User: The target is a DUF3859 domain-containing protein from the PVC group: MKPIFQSLVVFRIFFSALFSLQAADENARFAKFEKDMSGVKLVGLFTIDGREGAPTKEEYTILSVKKIGKGDLFLFRARVKYGKTDITLPMPLPIKWAGDTPVISMDNLSIPGLGTFSAHVVIDGDKYAGTWKHGKVGGHLFGNISRIKIKEKKQSQEKPE
The starting design is a helical minibinder: DPGEAAAIAIYVFEEAGPKEAAIAYEILKPLLERVNEENGDDPAIRRAIRRLESLYRERQSQQ

Modelled complex:
Amino acid sequence: MKPIFQSLVVFRIFFSALFSLQAADENARFAKFEKDMSGVKLVGLFTIDGREGAPTKEEYTILSVKKIGKGDLFLFRARVKYGKTDITLPMPLPIKWAGDTPVISMDNLSIPGLGTFSAHVVIDGDKYAGTWKHGKVGGHLFGNISRIKIKEKKQSQEKPE
Amino acid sequence: DPGEAAAIAIYVFEEAGPKEAAIAYEILKPLLERVNEENGDDPAIRRAIRRLESLYRERQSQQ
Repeated sequence: MKPIFQSLVVFRIFFSALFSLQAADENARFAKFEKDMSGVKLVGLFTIDGREGAPTKEEYTILSVKKIGKGDLFLFRARVKYGKTDITLPMPLPIKWAGDTPVISMDNLSIPGLGTFSAHVVIDGDKYAGTWKHGKVGGHLFGNISRIKIKEKKQSQEKPE
Repeated sequence: DPGEAAAIAIYVFEEAGPKEAAIAYEILKPLLERVNEENGDDPAIRRAIRRLESLYRERQSQQ
């Protein structure tokens, strides 16, 4: 009689089934995030801790978002504009989840020539809000998310008779 | 699949402008190395790393 062996086999079958359902649910969440965050613009404000005055305008254009690897990393292709800066970078960003709500959770990302960055940002529908740090300086950021309009298509320029 | 991660990284590098190429390379190569480790040293990912290195060298030679 090996009741422990029978229980172990049944447990493994149930665990495998639960893992398969969990994995499918996670893939749907990842695909939704990729779709929702690709081709969007984030327009808002940021503050600098210890600095008085009005918050500074910021704009991020997220051209594409793709899950990369088996961990929690998504590769963002992002255009960052503030002041005289206008640069497009690939940004591998960890995404954590509060239920189905995505949270950017970047800790000490070192970008050659630009320094070390941290950011923790909740994405809530058409809004974003969180904190940022660059070296020893940090602050808050927040704003709105909107879809980028596609203005230029060759096929759409074909004129009817 | 490992081919999709490889293709994404190469596409993203090819879309980088001349000013961004060095920074993009420094970000994407370690990322592919990490993905390769996660996939148990996958030949498709190793080929993508070599492809990325070759693409970057080509850009440097045009300076």
How does it sit?

Reply: Every pose and outcome here is computed by predicting structures, and none is measured. The binder has 63 residues, so higher numbers always belong to the target. Helix 1 lies against target K66, I68, L75 and R77. Helix 2 covers the nonpolar patch of L75, P90 and P92, with backbone hydrogen bonds on either side.

User: What happens with A24->S and E38->L?

Reply: In helix 2, A24 rests on target P90 and E38 hydrogen-bonds to the K70 backbone. The modelled interface deteriorates, so the start remains the parent, the best design so far. S24 keeps P90 and binder K19 gains a bond to D86, but L38 has no lasting contact and V35 leaves G69. Leucine's inability to replace the hydrogen bond may contribute.

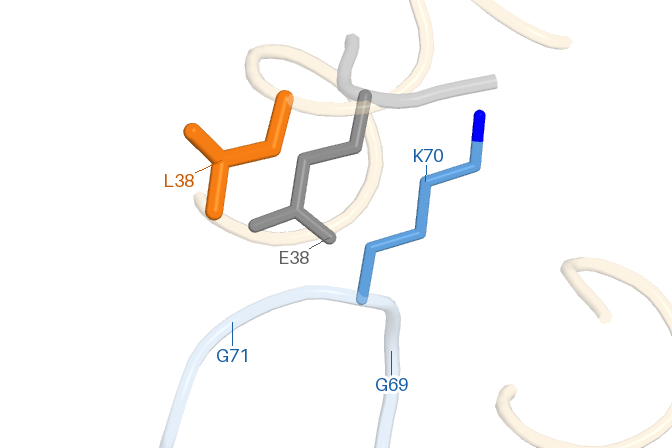
E38->L near target G69, K70 and G71, with the old side chain gray, the new orange and target residues blue. Only one of the repeated predictions is pictured each time, with dashes for its possible hydrogen bonds; the text follows the consensus of the predictions, so the two can differ.

User: And A5->V with I27->P?

Reply: A5 in helix 1 touches I68, while I27 in helix 2 covers P90 and P92. The modelled interface deteriorates sharply, leaving no reliable placement. Proline probably disrupts the helix, though its effect is not isolated.

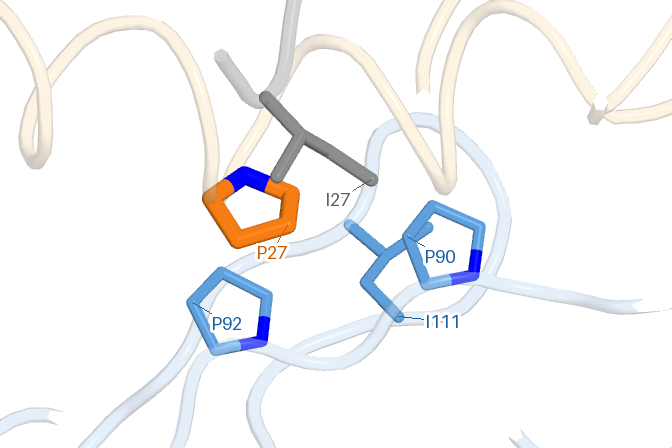
I27->P beside target P90, P92 and I111.

User: What about I8->R, E15->H and E38->D?

Reply: In helix 1, I8 meets K66 and E15 meets R77; E38 bonds to K70. This design's modelled interface deteriorates. R8 keeps K66, but H15 only grazes R77, and D38 loses the bond, perhaps because aspartate is too short.

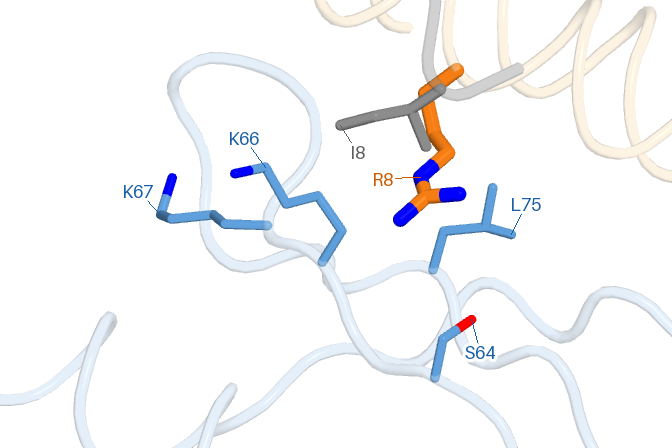
I8->R near target K66, K67 and L75.

User: How do Y11->D and E20->Q fare?

Reply: Y11 in helix 1 has no stable partner; E20 in helix 2 lies against I87 and T88, bonding to the T88 backbone. The modelled interface deteriorates. D11 gains nothing and Q20 keeps only I87, suggesting that the T88 bond matters.

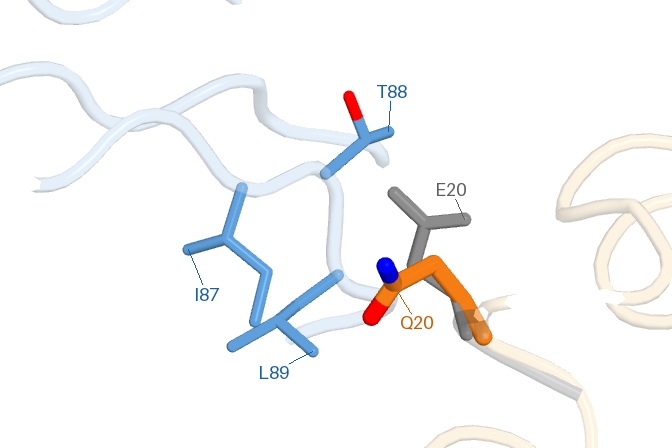
E20->Q beside target I87, T88 and L89.

User: And E14->R with E33->R?

Reply: Neither E14 in helix 1 nor E33 in helix 2 consistently touches the target. The modelled interface improves, and this design becomes the parent. Neither arginine finds a steady partner, so contacts do not explain the gain.

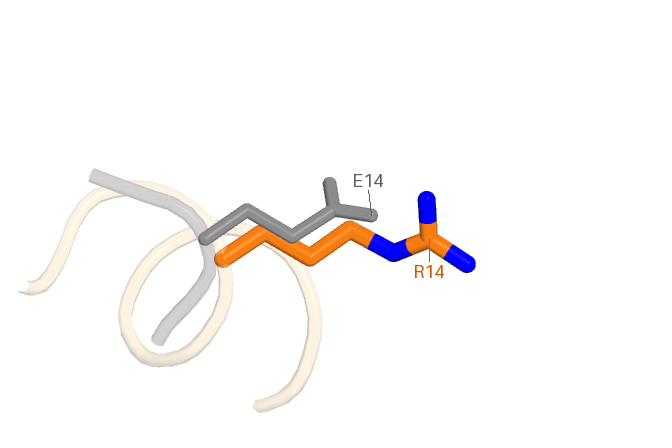
E14->R, with no target residue close enough to draw.

User: What do I8->M, K19->G and E20->F do?

Reply: In this parent, I8 touches K66, while K19 and E20 bond to the backbones of D86 and T88. The modelled interface deteriorates greatly, with no dependable pose. Phenylalanine cannot supply glutamate's bond and glycine may loosen helix 2, but the swaps cannot be separated.

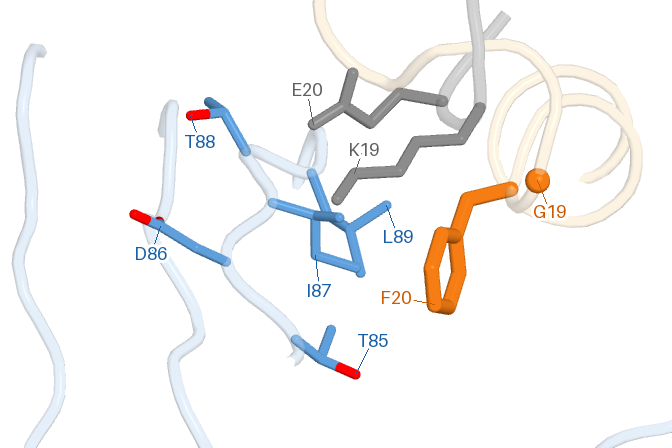
E20->F and K19->G near target D86, I87 and T88.

User: What about E15->Q, A24->S and E26->M?

Reply: The old residues touch target R77, P90 and P112, respectively. Here the modelled interface improves, and all three swaps carry forward. Each keeps its partner, and E20 regains its packing against T88. Methionine may suit the nonpolar P112 ring better than glutamate, though no single swap can take the credit.

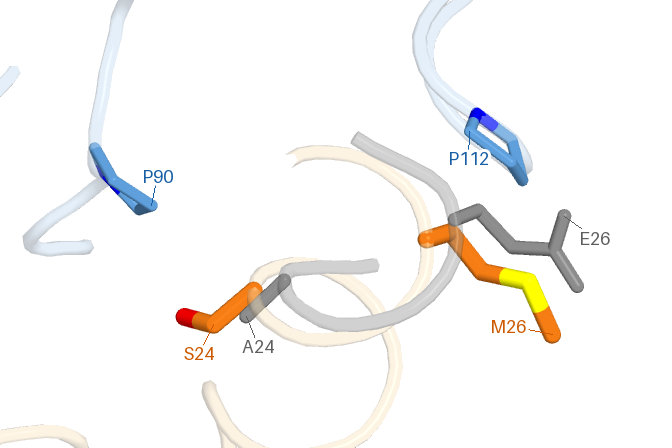
A24->S and E26->M with target P90 and P112.

User: And E4->R with V35->L?

Reply: E4 in helix 1 has no regular contact; V35 in helix 2 touches G69. The modelled interface improves, giving a new parent. R4 lies against E161 and bonds to the K67 and E161 backbones, while L35 reaches I68. These longer side chains apparently outweigh the lost contacts of L31 with I68, R34 with L73 and E38 with K70.

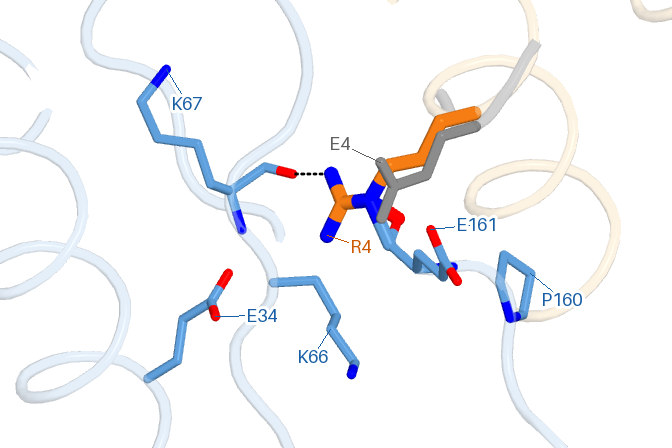
E4->R among target E34, K67, P160 and E161.

User: How about S24->W and L28->M?

Reply: Both sit on P90, and L28 also touches L75. The modelled interface deteriorates severely, and the binder has no convincing placement. Tryptophan probably overfills a tight space, although methionine may contribute.

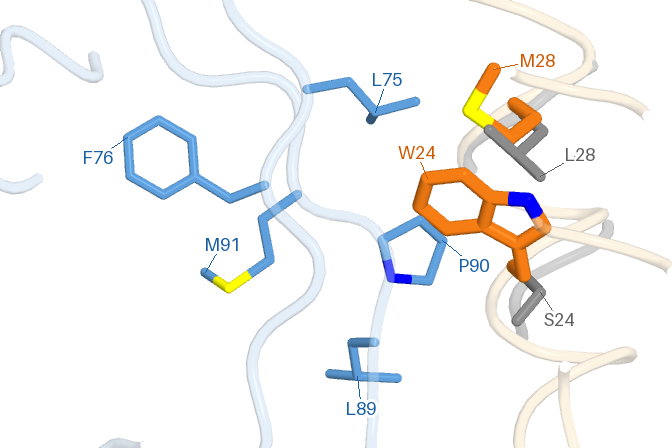
S24->W and L28->M laid onto the parent's pose, near target L75, L89 and P90.

User: And Q15->E with S24->L?

Reply: Q15 contacts R77, and S24 contacts P90. The modelled interface deteriorates steeply, without a trustworthy pose. Earlier parents tolerate E15, so bulk at position 24 is the likelier cause.

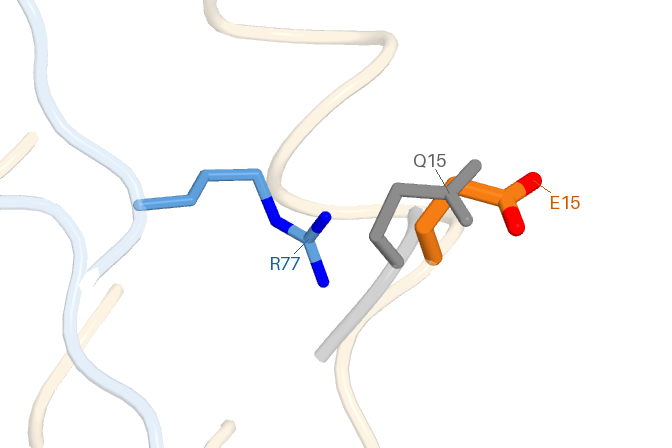
Q15->E laid onto the parent's pose, beside target R77.

User: What comes of A5->S and E20->K?

Reply: A5 brushes I68 and G69, while E20 holds I87 and T88. The modelled interface deteriorates. S5 meets I68 and bonds to the G69 backbone, and binder R34 regains L73, but K20 keeps only I87. Losing T88 plausibly costs more than those gains return.

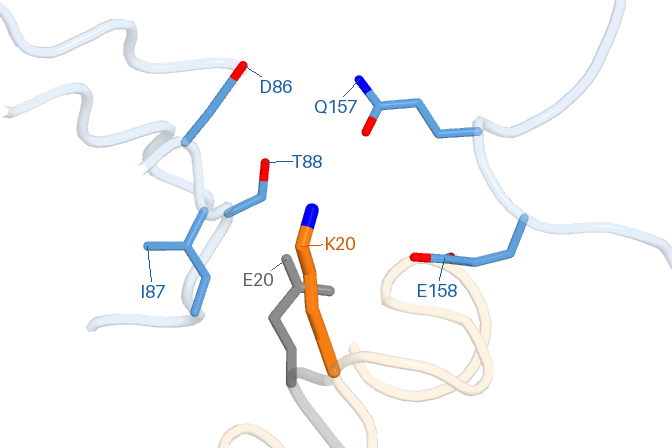
E20->K near target D86, I87 and T88.

User: What about R4->H, I23->V and L35->K?

Reply: R4 bonds to K67 and E161, I23 in helix 2 touches L89, and L35 touches I68. Together the swaps make the modelled interface deteriorate sharply, and no clear pose emerges. Histidine and valine may fall short of their partners, while lysine brings charge to a nonpolar contact.

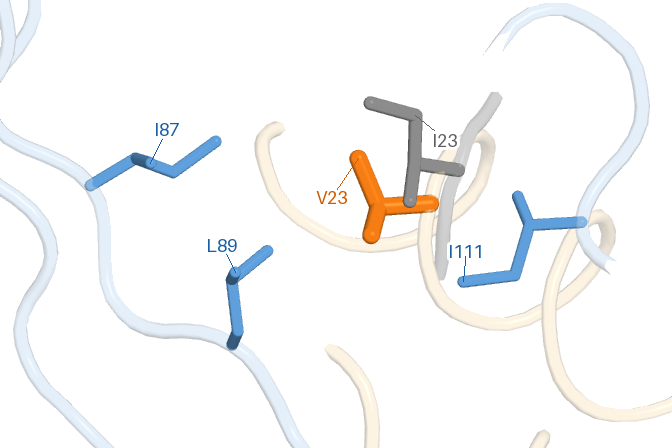
I23->V among target I87, L89 and I111.

User: And E20->D with L35->K?

Reply: E20 supplies the T88 bond, and L35 leans on I68. The modelled interface deteriorates greatly, leaving the placement uncertain. Aspartate may lack the reach, but K35, shared with the previous design, is also suspect.

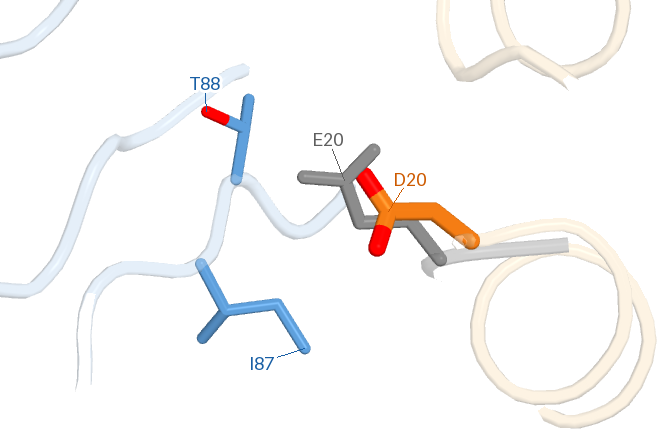
E20->D laid onto the parent's pose, beside target I87 and T88.

User: How do R34->P and L35->M fare?

Reply: Binder R34 only skims L73, next to L35 on I68. The modelled interface deteriorates badly. M35 keeps I68, but P34 has no stable contact and binder V12 loses R77. Proline may distort helix 2 and shift the binder.

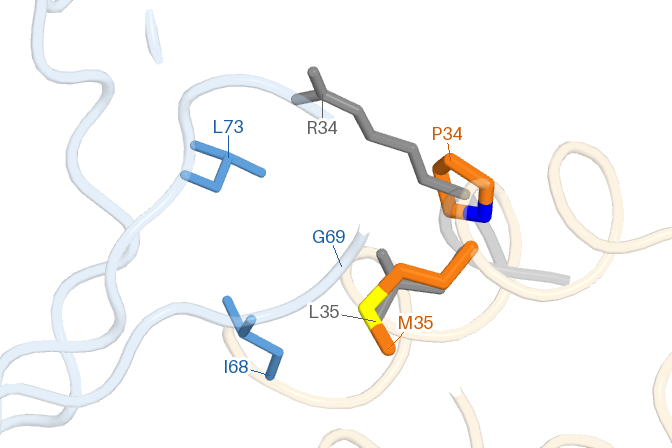
L35->M and R34->P near target I68, G69 and L73.

User: What about I8->T and L31->I?

Reply: I8 touches K66 and P160; L31 in helix 2 spans L75 and P92. The modelled interface deteriorates by a wide margin. T8 keeps only K66, and I31 trades L75 for I68. Threonine's smaller surface and isoleucine's different branching may both loosen the fit.

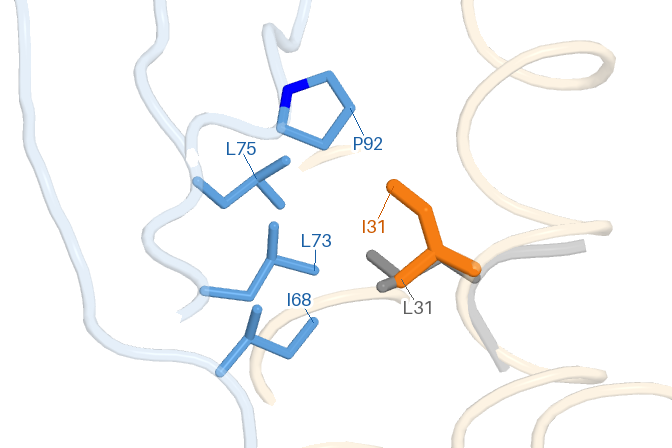
L31->I among target I68, L73, L75 and P92.

User: And A9->V with P30->G?

Reply: Neither A9 in helix 1 nor P30 in helix 2 has a persistent contact. The modelled interface improves, and both swaps join the parent. V9 just grazes I68, G30 has no partner, and V12 loses P90, so contacts explain little. Removing a proline might relax helix 2.

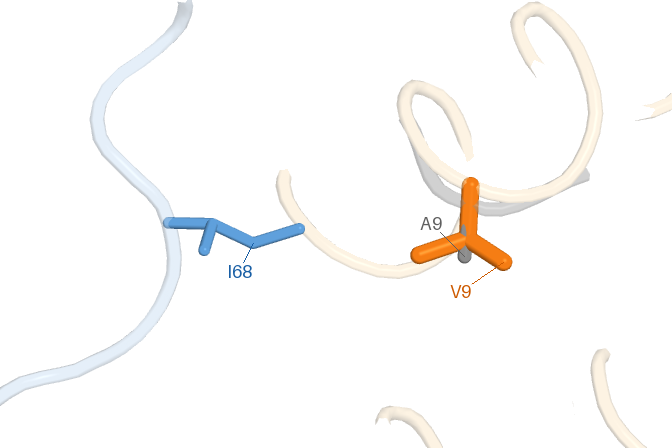
A9->V beside target I68.

User: What do E20->Q and S61->A do?

Reply: E20 holds I87 and T88, while S61 in helix 3 has no regular partner. The modelled interface deteriorates, so the parent stays. Q20 touches I87 and L89 without the T88 bond, K19 loses its D86 bond, and A61 adds no contact. As before, glutamine seems a poor substitute for the carboxylate.

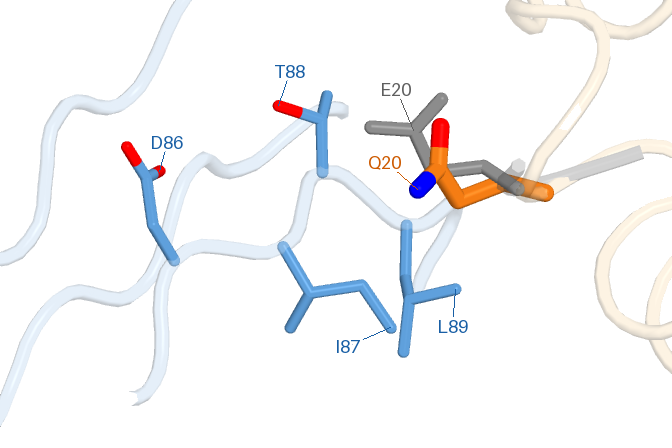
E20->Q near target D86, I87, T88 and L89.

User: Which design is best overall?

Reply: The one carrying E4->R, A9->V, E14->R, E15->Q, A24->S, E26->M, P30->G, E33->R and V35->L: DPGRAAAIVIYVFRQAGPKEAAISYMILKGLLRRLNEENGDDPAIRRAIRRLESLYRERQSQQ
Its modelled interface is confidently placed and improves greatly on the start.

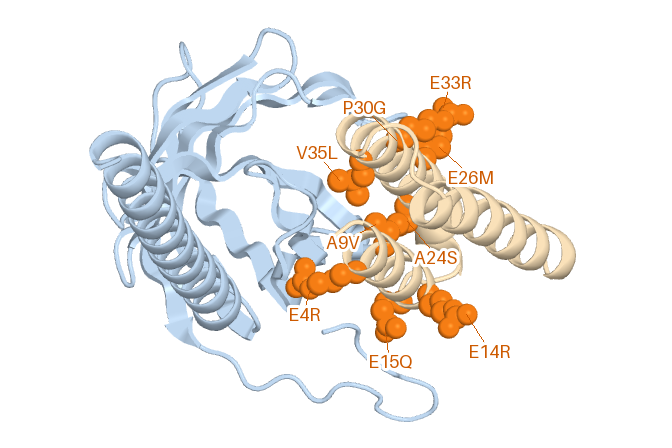
The whole final complex, with the target pale blue, the binder pale orange and side chains that differ from the start as orange spheres.

User: What does this target want from a binder?

Reply: The predictions favor a nonpolar face on helix 2: I23 on target L89, M26 on P112, I27, L28 and L31 across the L75, P90 and P92 patch, and L35 on I68. Position 24 is best kept small, as alanine or serine, against P90. Helix 1 adds I8 against K66, I68 and P160, and V12 against L75 and R77.

Polar anchors flank this face. Binder E20 and K19 bond to the T88 and D86 backbones, while R4 bonds to K67 and E161 and forms a salt bridge with target E34.

Because the swaps come in groups, individual causes remain inferences. Still, the predictions disfavor replacing E20, bulk at 24, lysine at 35, proline at 27 or 34, and threonine at 8 paired with isoleucine at 31.